Researcher: The target is the chemotaxis protein CheY from Burkholderiaceae.

Target sequence: MRKKLLLADDDANATAAVAVFFESHNFEVRTATDGITALRWFSTWQPDAAMLDIDMPRANGYEVARHVRRTESLGKRTLLVAITGEMPPHEVAAKCYQAGFDLHVAKPADVKALAEFVIQGITR

Starting binder: NPPFKDGKNLLFMALGEPGFLAAVIYNPDNLKELERLAKENGFDYSYELYRDEDGDPFFYFEAKVTPENRELVMKVFRDFFWKLKDKKR

Here is the predicted structure of the unmutated complex.
Amino acid sequence: MRKKLLLADDDANATAAVAVFFESHNFEVRTATDGITALRWFSTWQPDAAMLDIDMPRANGYEVARHVRRTESLGKRTLLVAITGEMPPHEVAAKCYQAGFDLHVAKPADVKALAEFVIQGITR
Amino acid sequence: NPPFKDGKNLLFMALGEPGFLAAVIYNPDNLKELERLAKENGFDYSYELYRDEDGDPFFYFEAKVTPENRELVMKVFRDFFWKLKDKKR
């Protein structure tokens, strides 16, 4: 069964290369350009992994992650990747951890390295 | 005792020269293991102790990444991360 990846970033061009790469590795990919749309996909499509830009409008990535962790079923843990526009200090990294993120990546993302991380874990 | 739950590490990856890799580590045993892996694989590292917004202590572990060791450091962090998520004891 194909794995499901959500890409949530308010810049649709920023997600295009990531989407193409994961689709070539047999993923279903959906995108969202704001936090409210991202939350709808979590409830209706239930992705296996999601990459969330922290600075999304309408609901930022921290708010989305906290909601996902609060509402997801016992025994299911979606892989949550935080993406930010700059290298954050340890304070931001801890904040991402506390919100429920598993990984944090600064833009521009190394798409190949990120994909290797995600694919290794969720296809096991 | 409940199974070990992931979320103990947050990997911070950056692009550019030479790159930057870090982990947020709340469990000292995981810090000790990551130190051992760094020494075994021959890459430089540092860590500092901080407190989060709730006052809980955590280590911020940083690996020194160079163009020459980037692939190795990435692999070590990736393997370590997924080992922690798969831990069943």

Modeller: All structures and outcomes here come from predictions, not from measurements.

Researcher: Does the L10W variant weaken or strengthen the binder's association with the target?

Modeller: It weakens the predicted association, so the start remains the running best. On the binder's first strand, L10 only grazes target Y97 and D102. Tryptophan rests against Y97, but binder F81 loses contact with target L103. The large ring may be difficult to accommodate without disturbing other contacts.

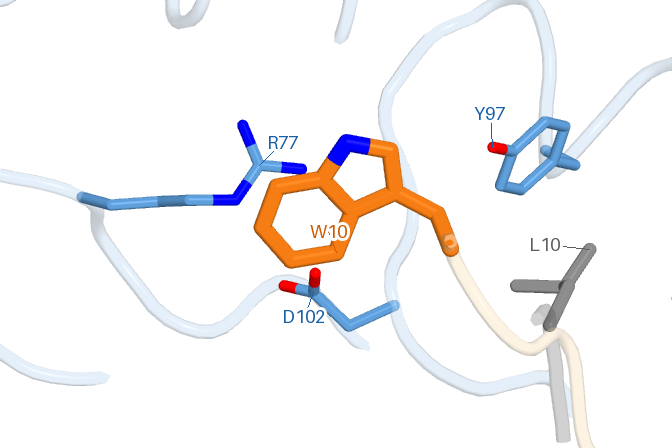
L10W near target R77, Y97 and D102, with the old binder overlaid on the new pose, the old side chain gray, the new one orange and target residues blue. These views use one predicted model apiece and draw its polar contacts as dashes; the text follows the consensus of the predictions, so the two can differ.

Researcher: Choose one label for M13V+W82E: beneficial, detrimental, or neutral.

Modeller: Detrimental in the prediction, so neither edit is kept. In the first strand, V13 gains backbone hydrogen bonds with target H104 and A106. In the second helix, E82 trades tryptophan's packing against target L79, F117, Q120 and G121 for a salt bridge to R124. Losing that broad contact is a plausible cost, although the two edits are not separated.

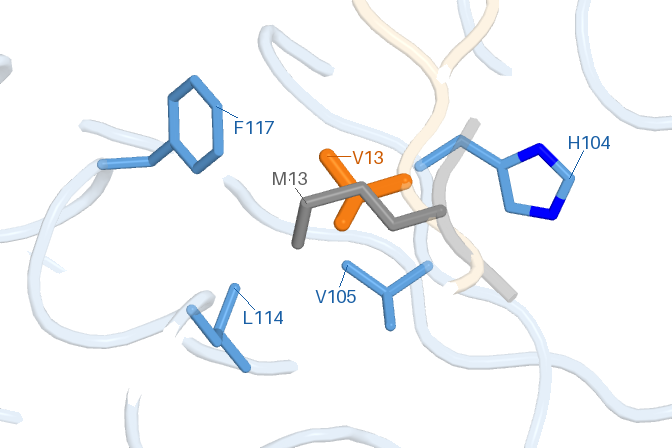
M13V with target H104, V105, L114 and F117.

Researcher: L11Y would impair recognition of the target. True?

Modeller: Not true; predicted recognition stays steady, and leucine is retained. This first-strand position gives up its packing against target L103, and tyrosine only brushes D102. The pose shifts, bringing binder L10 against target Y97 and binder F12 against A93 and C96, which may compensate.

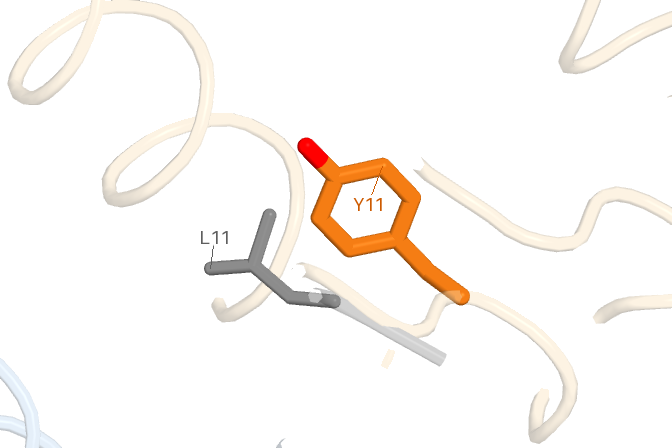
L11Y, with the old binder overlaid on the new pose.

Researcher: If we introduce F12V+E53D, should we expect the binder to improve?

Modeller: No, expect no meaningful change, so the start still leads. First-strand F12 hardly reaches target H104, while valine meets P88. Binder loop position 53 stays acidic and remains at the fringe of target K95 and Q98.

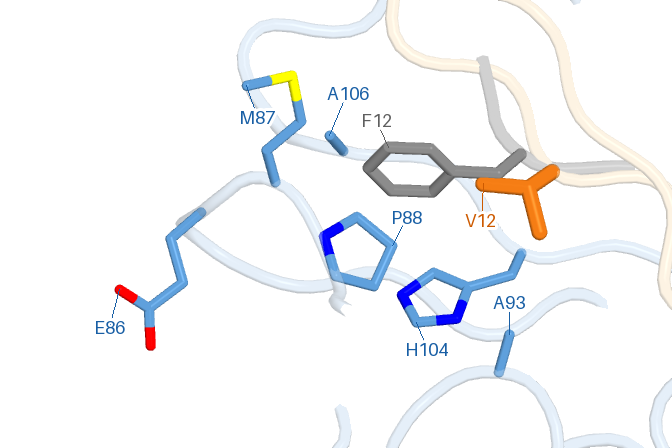
F12V with target P88, A93, H104 and nearby residues.

Researcher: Tell me whether the K8R+F12V variant gains or loses affinity.

Modeller: It gains predicted affinity and becomes the running best. Binder loop residue K8 has little contact with target Y97, whereas arginine lies against it and hydrogen-bonds to the backbones of Y97 and F101. Binder V12 meets target H104, and binder L11 gains a backbone hydrogen bond with D102. Arginine's several donors may suit these backbone carbonyls, but no variant isolates K8R, so the credit belongs to the pair.

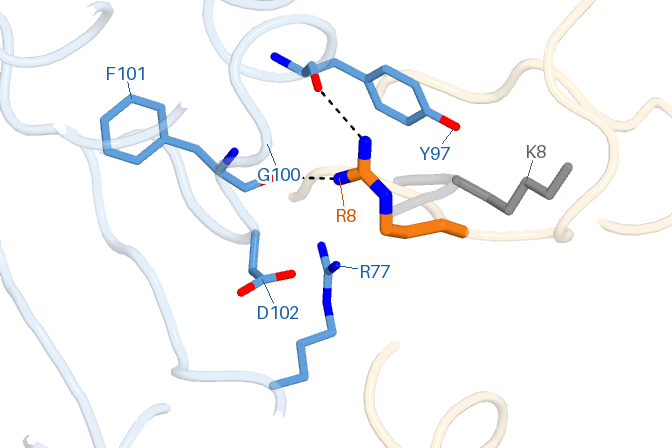
K8R with target R77, Y97, G100, F101 and D102.

Researcher: What verdict would you give M74L for binding the target?

Modeller: Neutral; computed binding is flat, and methionine stays. Both hydrophobic side chains reach target A113 from the second helix. Binder R78 regains a salt bridge with target E116, but binder E71 also approaches that acid, so attraction and repulsion may cancel.

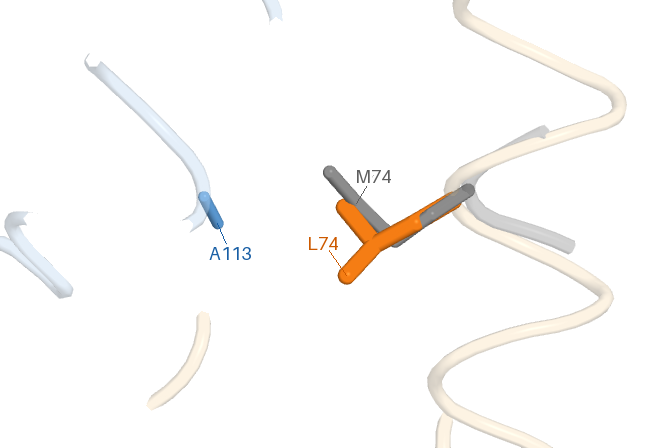
M74L beside target A113.

Researcher: Does V24M+Y60L weaken or strengthen the association?

Modeller: It weakens the modelled association, and both edits are dropped. On the second strand, M24 adds target A94 to valine's contacts with A93 and Y97. On the fourth, L60 meets target P89 and H90, as tyrosine does. Elsewhere, binder M13 and D52 lose their packing against target L114 and Q98, respectively. That suggests a poorer overall fit, which either edit could cause.

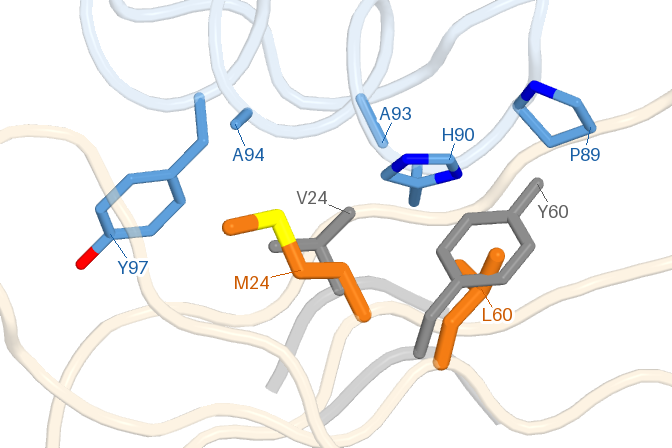
V24M+Y60L with target P89, H90, A93, A94 and Y97.

Researcher: Is L15Y beneficial, detrimental, or neutral?

Modeller: Detrimental to predicted binding, so leucine remains. In the loop after the first strand, L15 touches target D110, and tyrosine extends that contact to P108 and A109. However, binder F20 and Y60 both lose target P89. Making room for the ring may cost more than its extra contacts return.

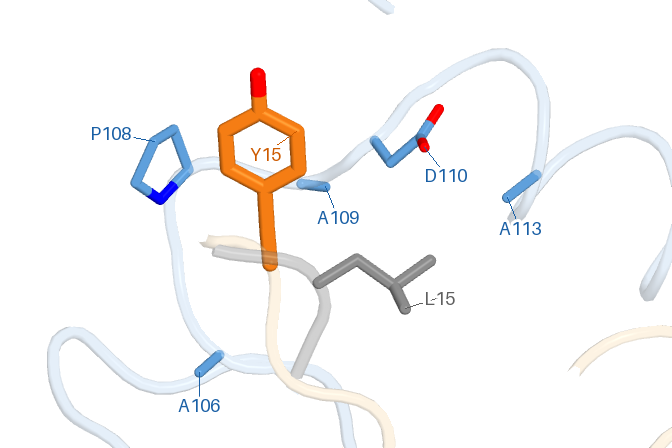
L15Y with target A106, P108, A109, D110 and A113.

Researcher: L10Y+A14T would impair recognition. True?

Modeller: True, predicted recognition is severely impaired, and the pair is discarded. In the running best, binder L10 nestles among target A93, C96, Y97, F101 and D102. Tyrosine adds hydrogen bonds to the target backbone at L103 and H104, but binder L11 loses its backbone bond with D102. Further along the strand, alanine and threonine both just skim target A106. I suspect the ring disturbs strand pairing, though A14T could contribute.

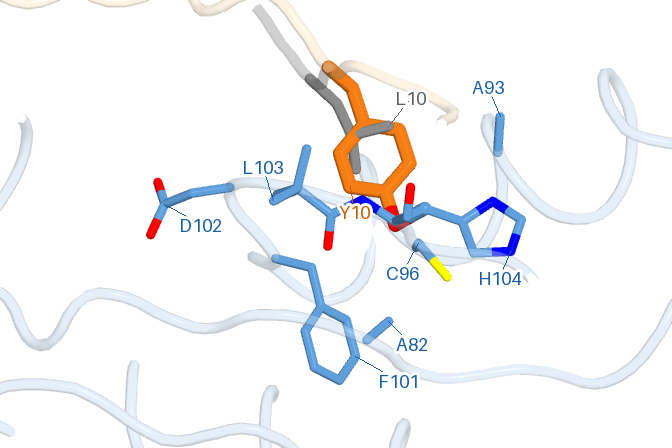
L10Y with target A93, C96, F101, D102, H104 and neighbours.

Researcher: Should we expect N9V to improve the binder?

Modeller: Yes, improvement is expected, and this variant becomes the running best. Asparagine and valine at this binder loop position both make only marginal contact with target Y97 and D102, and binder L11 loses its packing against target L103. The contacts do not explain the gain.

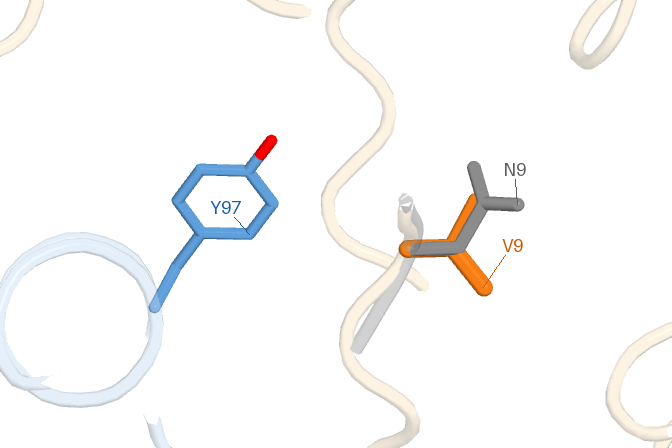
N9V near target Y97.

Researcher: Tell me whether Y50D gains or loses affinity.

Modeller: Neither; predicted affinity is about the same, and tyrosine stays. On the third strand, Y50 leans against target H90. Aspartate hydrogen-bonds to that histidine instead, but places a negative charge near target E91. Binder E48 and F58 pick up packing against H90, perhaps making up for the missing ring.

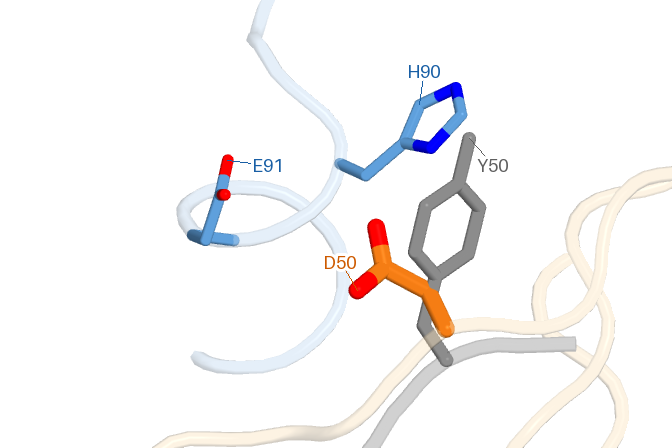
Y50D with target H90 and E91.

Researcher: What is your verdict on K85W?

Modeller: Favourable; predicted binding goes up, and the edit joins the running best. On the second helix, K85 holds a positive charge near target R77. Tryptophan removes that charge and settles against target R77, L79 and D102, while binder M13 gains target F117 and binder W82 gains I122. Reduced repulsion and broader packing probably both help.

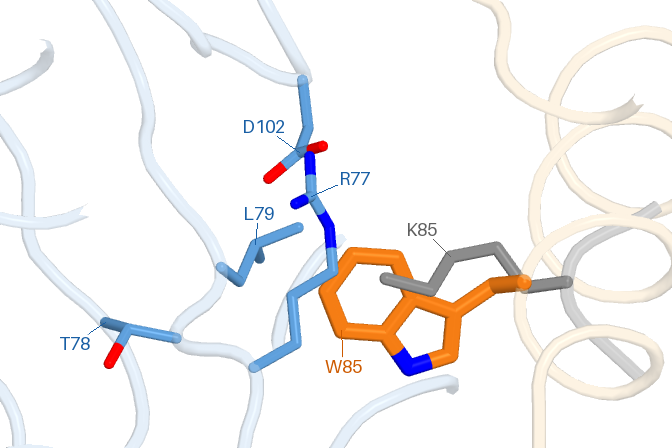
K85W with target R77, T78, L79 and D102.

Researcher: Does F20Y weaken or strengthen the association?

Modeller: It does neither in the prediction, so phenylalanine is kept. This second-strand ring exchanges contact with target P89 for M87. The added hydroxyl shows no hydrogen bond to the target, so the edit seems to swap one similar contact for another.

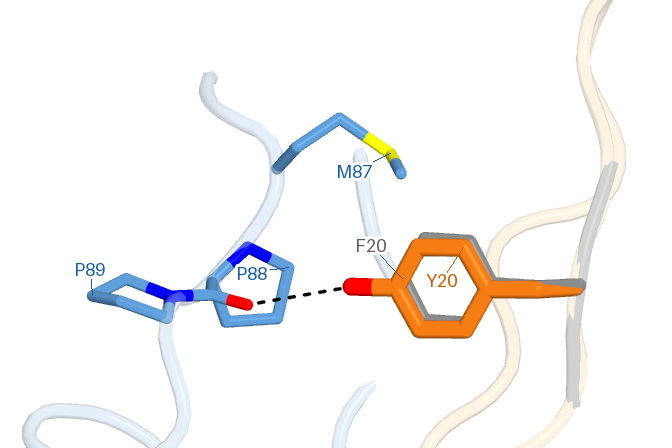
F20Y with target M87, P88 and P89.

Researcher: Choose a label for D86L: beneficial, detrimental, or neutral.

Modeller: Neutral as modelled, and aspartate stays. On the second helix, D86 forms a salt bridge with target R124, which leucine scarcely reaches. The bridge appears dispensable, as charge pairs often are when water competes for them.

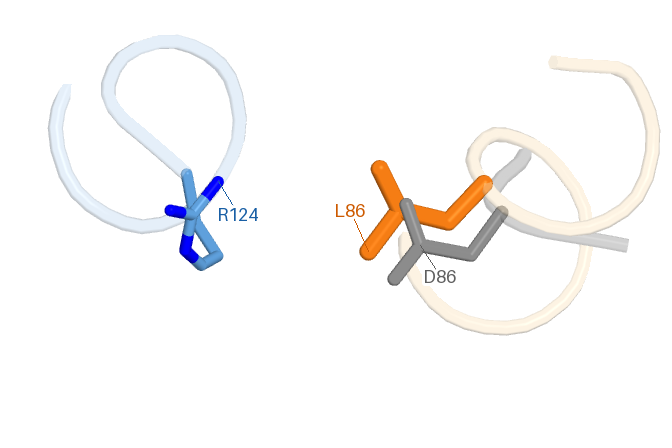
D86L beside target R124.

Researcher: R8V+L10K would impair recognition. True?

Modeller: True, computed recognition falls sharply, and neither edit carries forward. Binder V8 loses arginine's hydrogen bonds to the backbones of target Y97 and F101, along with its salt bridge to D102. Binder K10 loses target A93 and H104 and brings a charge into a largely hydrophobic patch. Both changes look costly, but their shares are unknown.

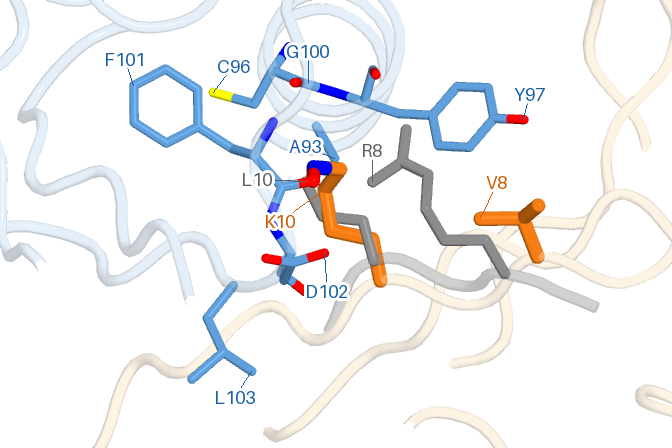
R8V+L10K with target A93, C96, Y97, F101, D102 and neighbours.

Researcher: If we introduce D52T, should we expect improvement?

Modeller: No, expect no meaningful change; the running best stands. On the third strand, threonine keeps aspartate's packing against target Q98 but not its hydrogen bond. Binder D54 also loses its bond to Q98, suggesting that these polar contacts add little.

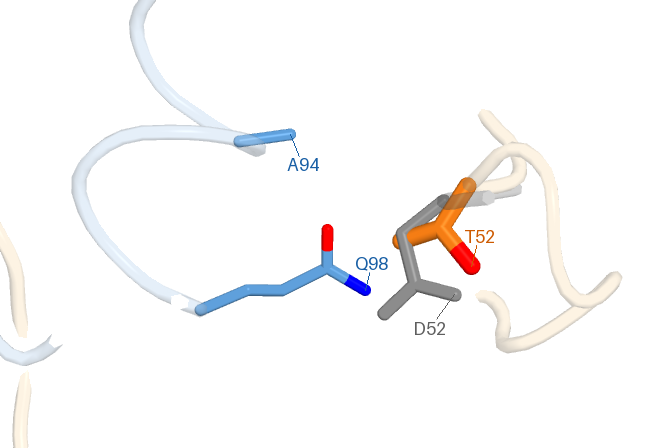
D52T with target A94 and Q98.

Researcher: Does the L10F variant gain or lose affinity?

Modeller: It loses predicted affinity, so leucine remains. Phenylalanine keeps all of leucine's partners and adds target L103, yet binder M13 loses target L114 and binder L15 loses D110. Every variant with an aromatic residue at position 10 declines, which suggests that bulk here unsettles contacts elsewhere.

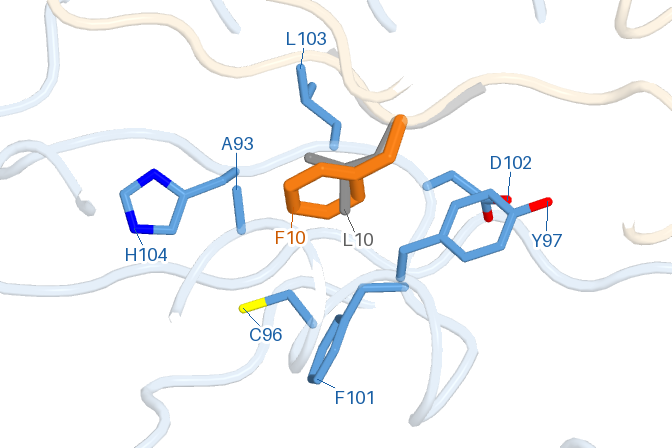
L10F with target A93, C96, Y97, F101, L103 and neighbours.

Researcher: What verdict would you give Y26V?

Modeller: Neutral; modelled binding is flat, and the edit is not kept. From this binder loop, valine still touches target Y97, so a ring seems unnecessary. Binder D52 loses its packing against target Q98, and binder D54 its hydrogen bond there, without evident cost.

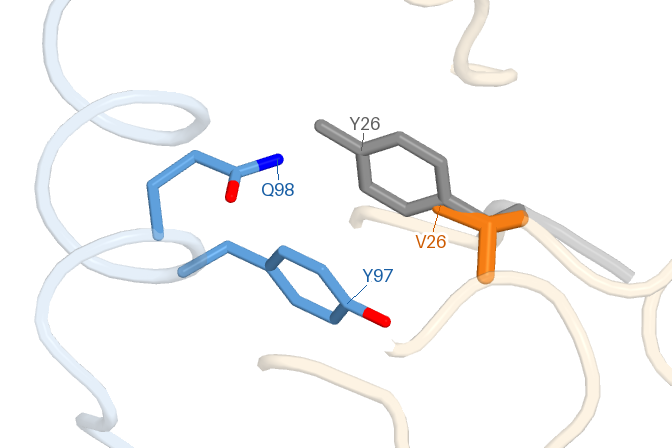
Y26V with target Y97 and Q98.

Researcher: Which design is best overall?

Modeller: The one carrying K8R+N9V+F12V+K85W. It is predicted to bind far better than the start, with a confidently modelled interface.

Final binder: NPPFKDGRVLLVMALGEPGFLAAVIYNPDNLKELERLAKENGFDYSYELYRDEDGDPFFYFEAKVTPENRELVMKVFRDFFWKLWDKKR

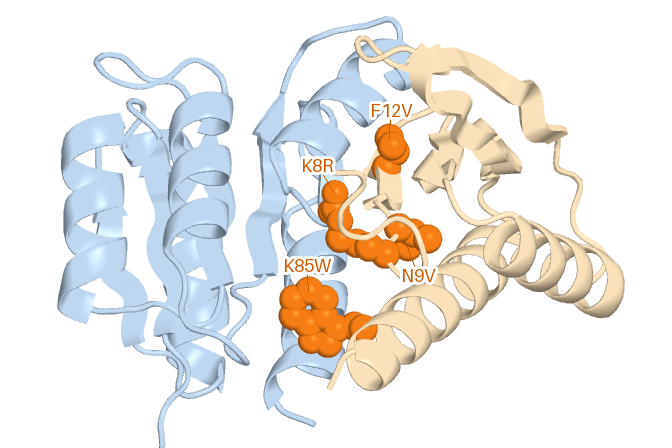
The final complex, with the target pale blue, the binder pale orange and side chains that differ from the start as orange spheres.

Researcher: What does this target want from a binder?

Modeller: The predictions favour a paired strand supported by packing from the binder's sheet and second helix. Binder L11 and M13 make backbone hydrogen bonds along target D102, H104 and A106. Beside them, binder position 10 suits a medium-sized aliphatic residue, leucine, against target A93, C96, Y97 and F101. Arginine at binder position 8, bonding to the target backbone and D102, is favoured together with valine at 12. Valine at 9 also helps, for reasons that are unclear.

On the second helix, the preferred design places aromatic F81, W82 and W85 around target L79, with the first two also reaching F117. Tryptophan suits the neighbourhood of target R77 better than lysine does. Binder positions 11, 20, 26, 50, 52, 74 and 86 each tolerate the substitution tried.

The predictions argue against aromatic residues at binder position 10, tyrosine at 15, and the combinations R8V+L10K, M13V+W82E and V24M+Y60L. They favour preserving the fit of the whole interface, since a larger side chain can touch more of the target and still lower predicted binding.